Engineer: What are we working with?

Analyst: A minibinder of 67 residues and its target, the bacterial secretion system C-terminal sorting domain-containing protein, possibly a single domain of it.

Target sequence: MDVEDHNTIENGYYLEDPYPNPFNPVTTIKYDLPKSGFVEVIVYDILGRKIKSLVNEYKYAGSYEVNFDASNLSSGVYFYQLKTQTFVQTKKMVLVR
Starting binder, the first template: MKKTIDQLYAELVRVGDRMEDILQQEGLLEEMPATMTEESKSPEFARLVKRYEALAAELRQAEREAQ

Backbone model:
Amino acid sequence: MDVEDHNTIENGYYLEDPYPNPFNPVTTIKYDLPKSGFVEVIVYDILGRKIKSLVNEYKYAGSYEVNFDASNLSSGVYFYQLKTQTFVQTKKMVLVR
Amino acid sequence: MKKTIDQLYAELVRVGDRMEDILQQEGLLEEMPATMTEESKSPEFARLVKRYEALAAELRQAEREAQ
């Protein structure tokens, strides 16, 4: 019986789907950090060009959110990435102007 | 036969979804930034980039005309 696995999963790194999605022009990105450390949350276009750094700082463990305002961007598909020293996850979002 | 803004969005998303799938299959999705898309060896990915750029340009034009 692996009860510990359920608790570990809940306490791990987590990058949520953005809400709303599709969005116009603001969406919220939520993420969970199980331990303190340096954190980046960066938005890229579909071609991998860096669009904006939303988070680039040391953070304590916890649950966070950050808004992404795409008022100056074209409609399209964008990636956002949570990156730490030990965890990287990339997800997609759609801007509909 | 002119596409609507909704049709352009739908096509753009579909192309983007396939591009993401290819990057995932090649193990490149976690290696953003821009060099990740230039590292793909898939001929399909290269065609999708051109398709995506064309759809995005057409969508921008349609959005301007609707203002």

Engineer: Where does the binder sit?

Analyst: Its two helices and the loop between them cover one face of the target. The strands there offer greasy Val77, Phe79 and Val94 beside positively charged Lys83, Lys91 and Lys92. Nearby loops add Ile46, Leu47, Gly48, Ser75, Val96 and Arg97. The structures and binding effects we discuss all come from computation; none has been measured.

Engineer: The first trial combines p.Val13Asp, p.Glu20Met, p.Glu30Ala and p.Phe45Tyr. In helix 1, Val13 packs against the target's Val94, and Glu20 touches Phe79 and pairs with Lys92. Loop residue Glu30 reaches Val88 and Thr90; Phe45, in helix 2, has no steady contact. Is the complex more or less stable with these swaps?

Analyst: More stable, by prediction, so all four carry forward. Asp13 now forms a salt bridge with Lys92, while Met20 lies across Phe79, Lys91 and Lys92. Ala30 bonds to Gln81 through its backbone, and Tyr45 lightly touches Ile46. A likely help is Asp13's negative charge beside a lysine, though the trial can't separate the four.

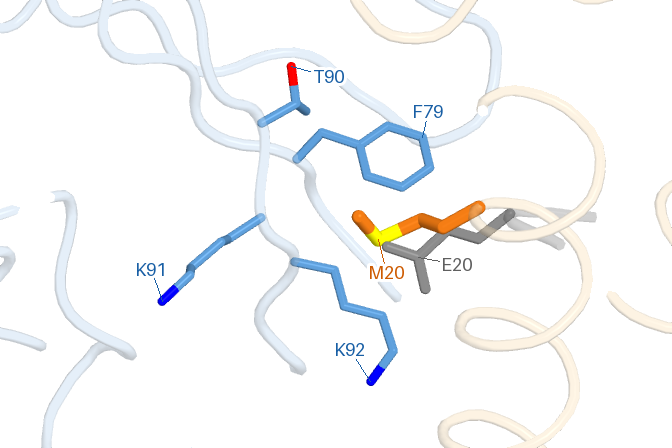
p.Glu20Met, with the old side chain in gray, the new one in orange and the target's Phe79, Thr90, Lys91 and Lys92 in blue. Only one of the repeated predictions is pictured each time, with dashes for its possible hydrogen bonds; only those that persist from model to model count as bonds in the text.

Engineer: Next come p.Asp13Glu, p.Met20Arg, p.Leu29Asn and p.Met32Trp. Asp13 and Met20 hold the contacts just described. In the loop, Leu29 packs on Thr90, and Met32 on Tyr44, Phe79 and Thr90. Keep the variant or drop it?

Analyst: Drop it; predicted binding suffers badly. The model gives no trustworthy placement for the new side chains, so their contacts can't be read. One suspect is Arg20, which would bring positive charge towards Lys91 and Lys92.

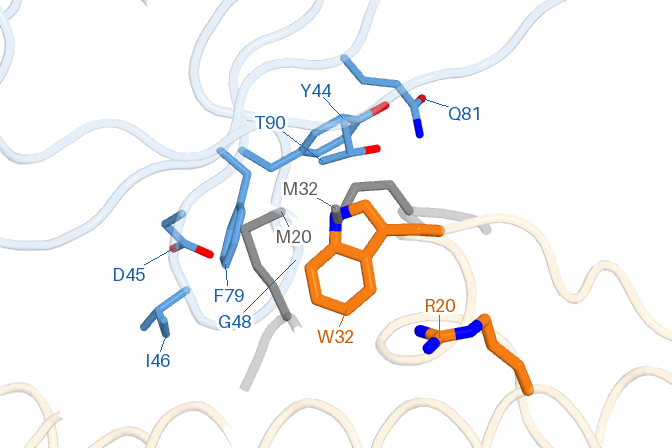
p.Met32Trp and p.Met20Arg, with the target's Tyr44, Asp45, Ile46, Gly48, Phe79, Gln81 and Thr90.

Engineer: Then p.Leu29Ile, p.Pro33Gly, p.Tyr52Lys and p.Leu59Phe. Leu29 packs on Thr90, and Pro33 grazes Gly48. In helix 2, Tyr52 packs on Ile46 and Val77 and hydrogen-bonds to Val77's backbone, while Leu59 covers Ser75. Which ranks higher, variant or template?

Analyst: The template, by a wide predicted margin. Again the variant's pose is too uncertain to yield contacts. Lys52 may be a poor fit, since it puts a charge where an aromatic ring met greasy Ile46 and Val77.

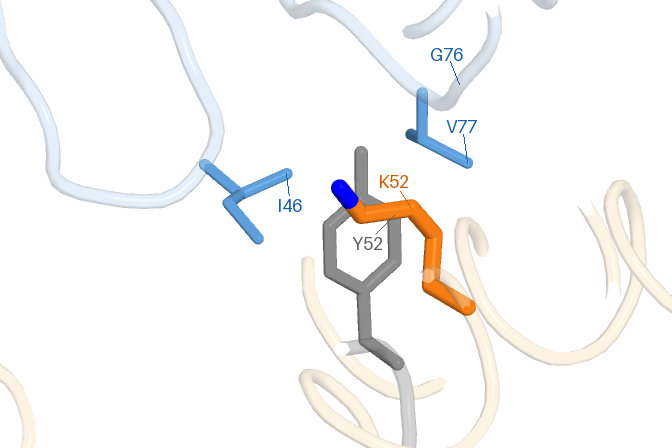
p.Tyr52Lys, with the target's Ile46, Gly76 and Val77.

Engineer: A smaller set: p.Met32Val and p.Tyr52Met. Met32 still packs on Tyr44, Phe79 and Thr90, and Tyr52 still has its packing and its hydrogen bond. Is binding gained or reduced?

Analyst: Reduced, the model predicts, so the template stands. Val32 only skims Tyr44 and Lys83. Met52 keeps the packing on Ile46 and Val77 but loses the hydrogen bond, probably because it has no hydroxyl. Tyr45 gains a bond to Ile46's backbone, evidently too little to compensate.

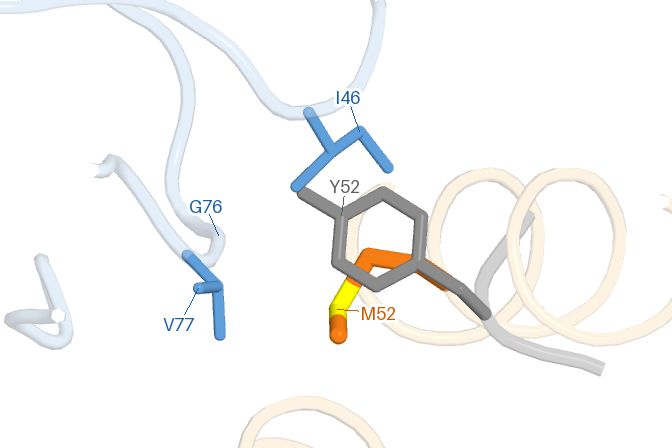
p.Tyr52Met, with the target's Ile46, Gly76 and Val77.

Engineer: Now p.Tyr9Ala in helix 1 and p.Thr37Ile in the loop. Tyr9 packs on Pro22, Val94 and Val96; Thr37 just grazes Leu47. Do these swaps sacrifice binding strength?

Analyst: No, predicted strength improves, and both swaps join the template. Ala9 keeps only a light touch on Val94 and Val96, whereas Ile37 packs properly on Leu47. The greasier side chain at 37 may outweigh what position 9 gives up, but the two weren't tried apart.

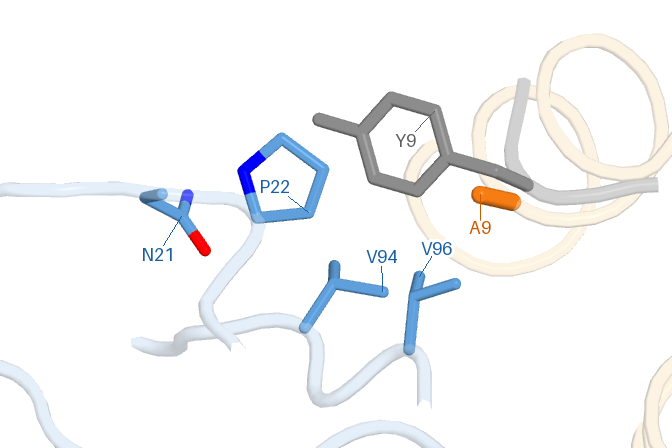
p.Tyr9Ala, with the target's Asn21, Pro22, Val94 and Val96.

Engineer: Next, p.Met36Glu and p.Arg60Glu. Loop residue Met36 lightly touches Leu47 and Gly48. Arg60, in helix 2, packs on Ser74 and hydrogen-bonds to Ser75's backbone. More or less stable?

Analyst: More stable, according to the prediction, and the template takes both. Yet Glu36 has no steady contact and Glu60 merely brushes Ser74 and Ser75. Elsewhere, Leu23 packs on Phe79, Ala30's backbone bonds to Gln81, and Glu31 pairs with Lys83. Those direct contacts don't explain the gain; added negative charge near a site rich in lysine and arginine might.

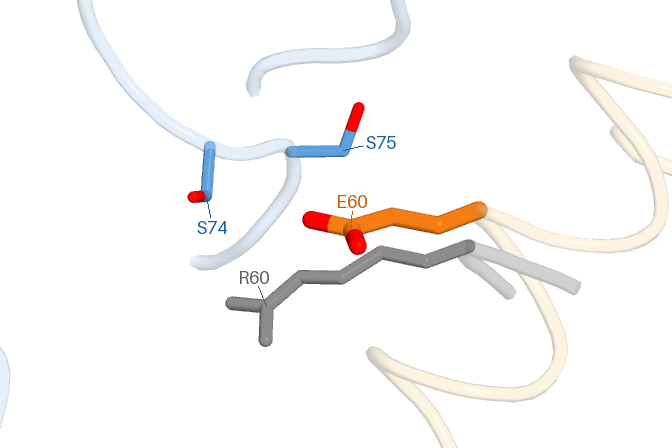
p.Arg60Glu, with the target's Ser74 and Ser75.

Engineer: Then p.Leu29Val, p.Ala30Leu, p.Ala34Arg and p.Tyr45Arg. Leu29's backbone bonds to Gln81 and Thr90, and its side chain packs on Thr90. Ala30's backbone also bonds to Gln81, and the residue packs on Val88. Ala34 sits on Gly48 and Arg49; Tyr45 bonds to Ile46's backbone. Keep or drop?

Analyst: Drop it; binding is predicted to weaken. Val29, Arg34 and Arg45 all lack steady contacts. Leu30 does reach Tyr44, Phe79, Gln81 and Thr90, but Met32 loses Tyr44 and Phe79, and Glu31 loses Lys83. The bulkier residue at 30 may be displacing its neighbors.

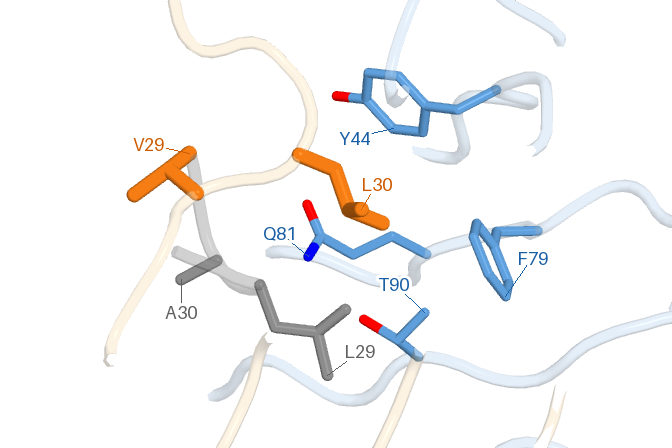
p.Ala30Leu and p.Leu29Val, the old binder laid onto the new pose, with the target's Tyr44, Phe79, Gln81 and Thr90.

Engineer: Consider p.Asp17Val, p.Leu29Ile, p.Glu60Leu and p.Glu63Arg. Asp17, in helix 1, pairs with Lys92. Leu29 holds Gln81 and Thr90, and Glu60 brushes Ser74 and Ser75. Glu63, in helix 2, bonds to Ser75 and Arg97's backbone and packs on Val96 and Arg97. Which is stronger?

Analyst: The template, and the predicted gap is large. No new contacts can be trusted in this pose. Charge offers a plausible reason: Val17 can't pair with Lys92, and Arg63 would approach Arg97 with the same charge.

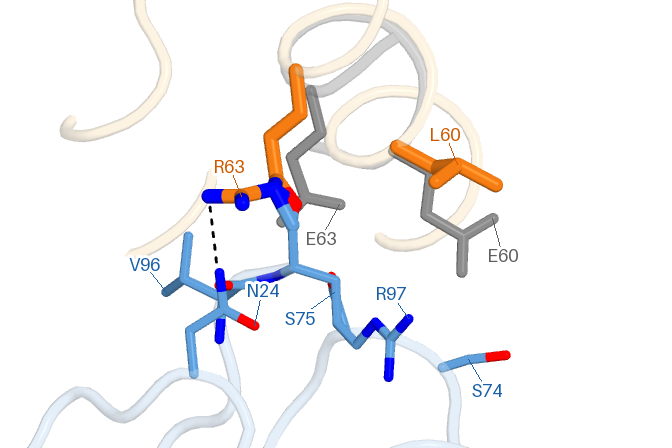
p.Glu63Arg and p.Glu60Leu, with the target's Asn24, Ser74, Ser75, Val96 and Arg97.

Engineer: Now p.Asp13Val, p.Met20Phe, p.Glu31Gly and p.Lys50Arg. Asp13 pairs with Lys92 and packs on Val94. Met20 covers Phe79, Thr90, Lys91 and Lys92; Glu31 pairs with Lys83; Lys50, in helix 2, touches nothing steadily. Gained or reduced?

Analyst: Sharply reduced, by prediction, and the binder shifts on the target. Val13 keeps only Val94, Phe20 packs on Ile46, Phe79 and Lys92, Gly31 grazes Val88, and Arg50 remains without steady contact. The loss of two negative charges that faced lysines probably hurts.

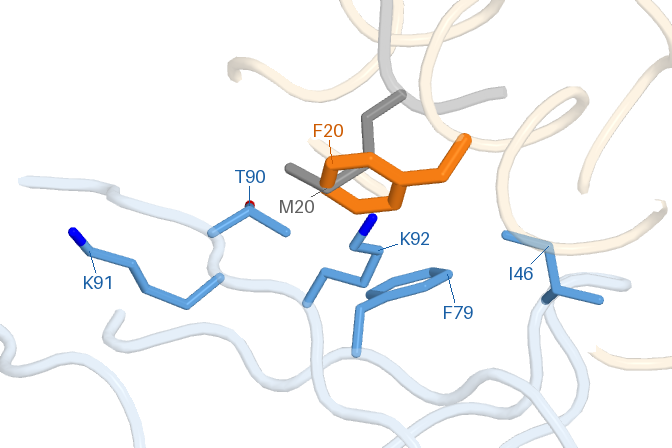
p.Met20Phe, with the target's Ile46, Phe79, Thr90, Lys91 and Lys92.

Engineer: Next are p.Ile5Leu, p.Leu29Tyr, p.Tyr52Pro and p.Leu59Asp. Ile5, in helix 1, brushes Val96. Leu29 keeps its backbone bonds and packing, Tyr52 spans Ile46, Gly76 and Val77, and Leu59 packs on Ser75 and Val96. Is strength sacrificed?

Analyst: Yes, heavily, in the prediction. Leu5 touches Val96 and Arg97 lightly, and Tyr29 packs on Thr90 without the backbone bonds. Pro52 reaches only Ile46, and Asp59 just brushes Ser75 and Arg97. Proline generally disrupts helices, so Pro52 is a reasonable suspect.

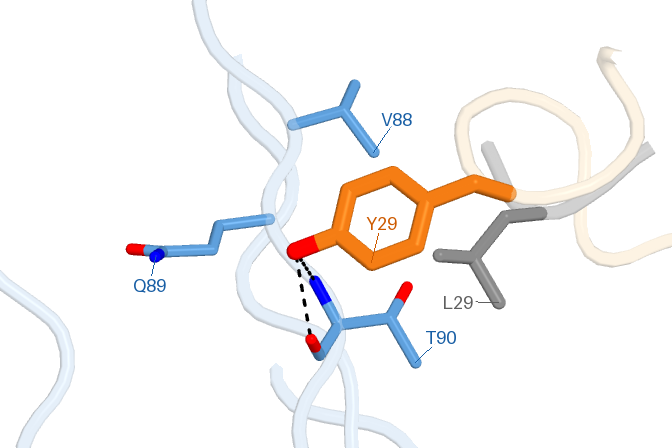
p.Leu29Tyr, with the target's Val88, Gln89 and Thr90.

Engineer: What about p.Leu29Ala with p.Glu63Lys? Leu29 packs on Thr90 and bonds through its backbone to Gln81 and Thr90. Glu63 holds Ser75, Val96 and Arg97. More or less stable?

Analyst: Less stable, the model expects. Ala29 retains both backbone bonds but not the packing. Lys63 still bonds to Ser75 and Arg97's backbone and packs on Arg97, but leaves Val96. Placing a positive charge beside Arg97 may be part of the cost.

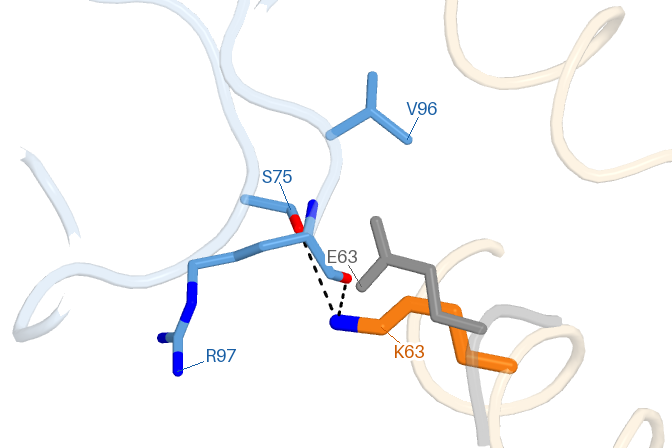
p.Glu63Lys, with the target's Ser75, Val96 and Arg97.

Engineer: Then p.Leu12Arg and p.Tyr52Ala. Leu12, in helix 1, lightly touches Gly76 and Val77. Tyr52 packs on Ile46, Gly76 and Val77 and bonds to Val77's backbone. Keep or drop?

Analyst: Drop it; a large loss is predicted. Arg12 actually packs on Val77 and Val94, but Ala52 hardly touches Ile46. Ala30's bond to Gln81 and Glu31's pairing with Lys83 disappear too. Alanine is probably too small to fill tyrosine's place.

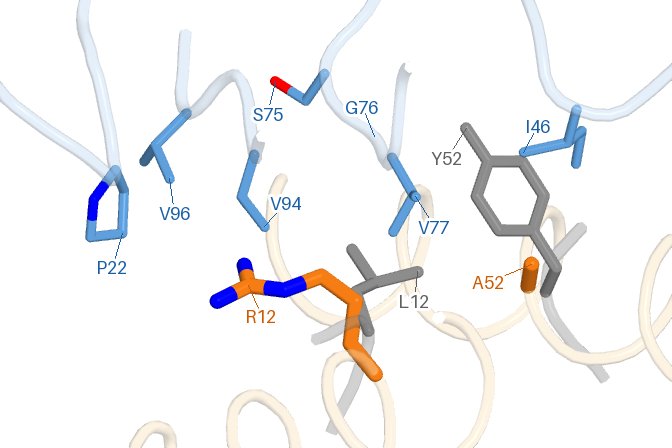
p.Tyr52Ala and p.Leu12Arg, with the target's Pro22, Ile46, Ser75, Gly76, Val77, Val94 and Val96.

Engineer: Now p.Asp17Tyr and p.Val49Ala. Asp17 packs on Lys92 and pairs with its charge; Val49, in helix 2, packs on Ile46 and Leu47. How does the variant rank?

Analyst: Far below the template, by prediction. Tyr17 still packs on Lys92, but Ala49 has no steady contact. An uncharged tyrosine can't replace aspartate's salt bridge, which may account for some of the drop.

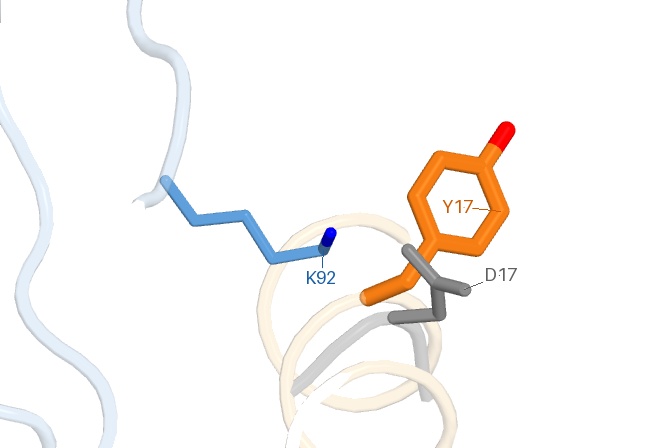
p.Asp17Tyr, with the target's Lys92.

Engineer: Two conservative-looking swaps: p.Tyr52Phe and p.Glu63Asp. Tyr52 combines its packing with the bond to Val77's backbone, and Glu63 spans Ser75, Val96 and Arg97. Gained or reduced?

Analyst: Reduced, and by a lot, in the model's estimate. Phe52 packs on the same three residues but, without a hydroxyl, loses the hydrogen bond. Asp63 keeps only Arg97. The missing polar contacts likely matter, though the trial can't divide the blame.

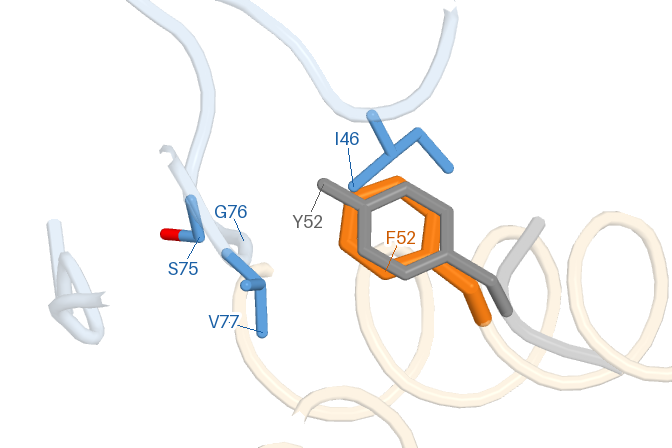
p.Tyr52Phe, with the target's Ile46, Ser75, Gly76 and Val77.

Engineer: Next, p.Ala34Met and p.Ala56Val. Ala34 packs on Gly48 and Arg49 from the loop, and Ala56, in helix 2, brushes Ser75. Do they sacrifice strength?

Analyst: No, predicted strength is about the same, so the template is left alone. Met34 packs on Gly48 and shares a backbone-to-backbone hydrogen bond with it. Val56 brushes Ser75 and Gly76. Ala30's bond to Gln81 and Glu31's pairing with Lys83 are lost, so small gains and losses may cancel.

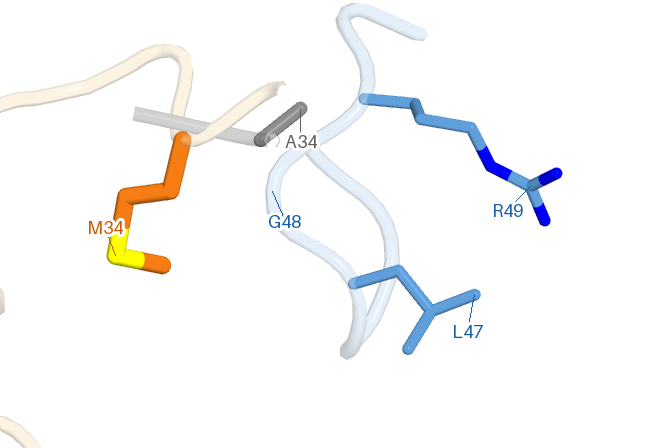
p.Ala34Met, with the target's Leu47, Gly48 and Arg49.

Engineer: Then p.Met32Thr and p.Leu59Arg. Met32 packs on Tyr44 and Phe79; Leu59 packs on Ser75 and Val96. More or less stable?

Analyst: Much less stable, by prediction. Thr32 has no steady contact. Arg59 bonds to Ser75 and stays on Val96, but Glu63 loses its hold on Arg97. Threonine, shorter and more polar than methionine, probably can't cover the aromatic pair.

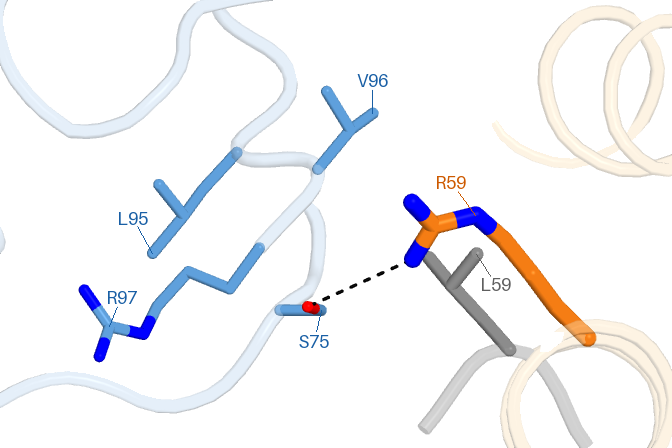
p.Leu59Arg, with the target's Ser75, Leu95, Val96 and Arg97.

Engineer: Now p.Leu29Arg and p.Ala30Ile. Leu29 and Ala30 both bond to Gln81 through their backbones; Leu29 also holds Thr90, and Ala30 packs on Val88. Keep or drop?

Analyst: Drop it; binding is predicted to decline. Arg29 ends up near Lys83, where like charges should repel. Ile30 packs on Tyr44, Phe79 and Thr90, but Leu23 loses Phe79, and Met32 loses both Tyr44 and Phe79.

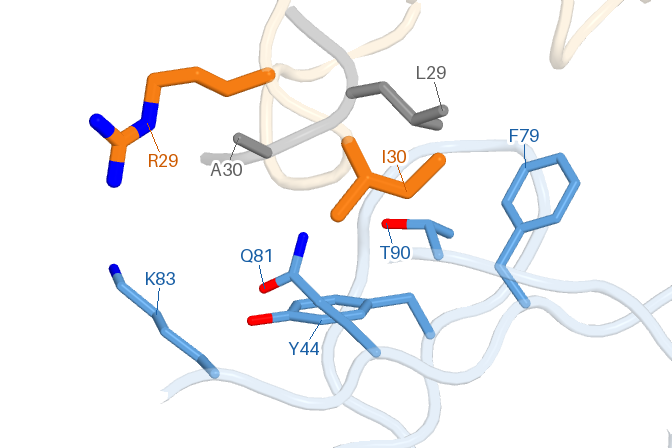
p.Ala30Ile and p.Leu29Arg, the old binder laid onto the new pose, with the target's Tyr44, Phe79, Gln81, Lys83 and Thr90.

Engineer: Next, p.Gly16Lys, p.Met19Ala, p.Leu29Phe and p.Leu59Ile. In helix 1, Gly16 lightly touches Val77, Phe79 and Lys92, and Met19 packs on Ile46. Leu29 holds Gln81 and Thr90, and Leu59 covers Ser75 and Val96. Which ranks higher?

Analyst: The template, with a large predicted lead. The variant's placement is too doubtful to assign contacts. Lys16 would bring positive charge close to Lys92, one possible reason among four swaps.

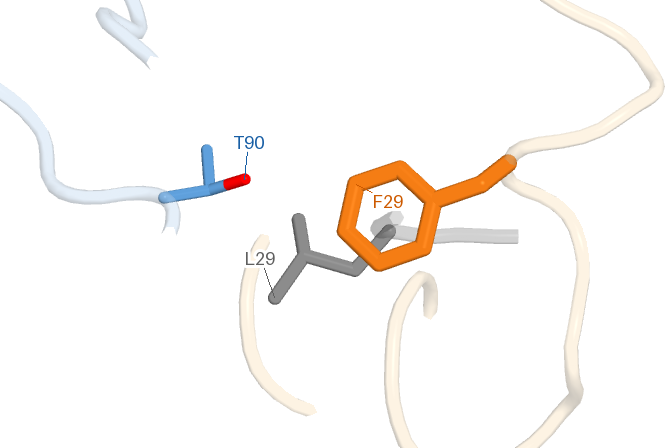
p.Leu29Phe, the variant laid onto the earlier design's pose, with the target's Thr90.

Engineer: And p.Met19Phe with p.Ala30Ile? Met19 packs on Ile46; Ala30 bonds to Gln81 through its backbone and packs on Val88. Gained or reduced?

Analyst: Reduced, the prediction says, so the template remains. Phe19 still packs on Ile46. Ile30 only skims Gln81, Lys83 and Val88, while Ala34 and Ile37 lose their loop contacts. The bulk of isoleucine may disturb the loop's fit.

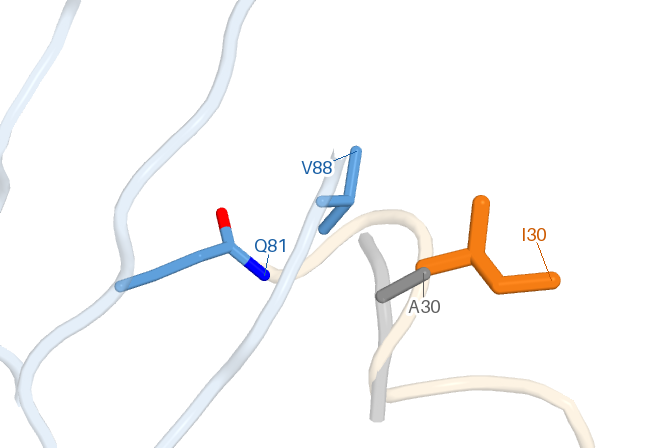
p.Ala30Ile, with the target's Gln81 and Val88.

Engineer: So which design comes out on top?

Analyst: The template set by p.Met36Glu and p.Arg60Glu, which also carries the six earlier accepted swaps. It is predicted to bind far more strongly than the starting binder.

Best design: MKKTIDQLAAELDRVGDRMMDILQQEGLLAEMPATEIEESKSPEYARLVKRYEALAAELEQAEREAQ

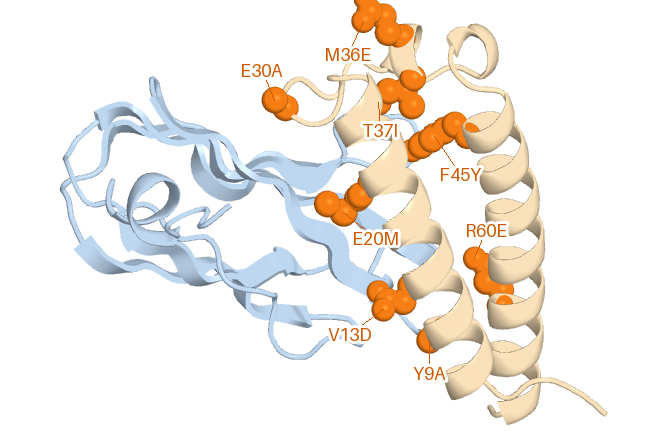
The whole final complex, target in pale blue and binder in pale orange, with side chains that differ from the start as orange spheres.

Engineer: What does this target want from a binder?

Analyst: The predictions favor negative charge opposite the lysines: Asp13 and Asp17 towards Lys92, and Glu31 towards Lys83. They also favor Glu63 near Ser75 and Arg97; arginine, lysine and even aspartate there all appear in weaker variants.

In helix 2, Tyr52 looks central, offering both a ring for Ile46 and Val77 and a hydroxyl for Val77's backbone. Every replacement tried sits in a weaker variant. Leu59 and Val49 supply greasy cover nearby. On helix 1, Met19 and Met20 do similar work over Ile46 and Phe79.

In the loop, the predictions favor leucine at 29, small alanine at 30, methionine at 32 and isoleucine at 37. Position 34 seems more forgiving: methionine there, alongside Val56, leaves predicted binding level.

Avoid positive charge near the lysines and Arg97, bulk at 30, and trimming Tyr52. Because every trial joins several swaps, these are patterns to test one position at a time, not proven single effects.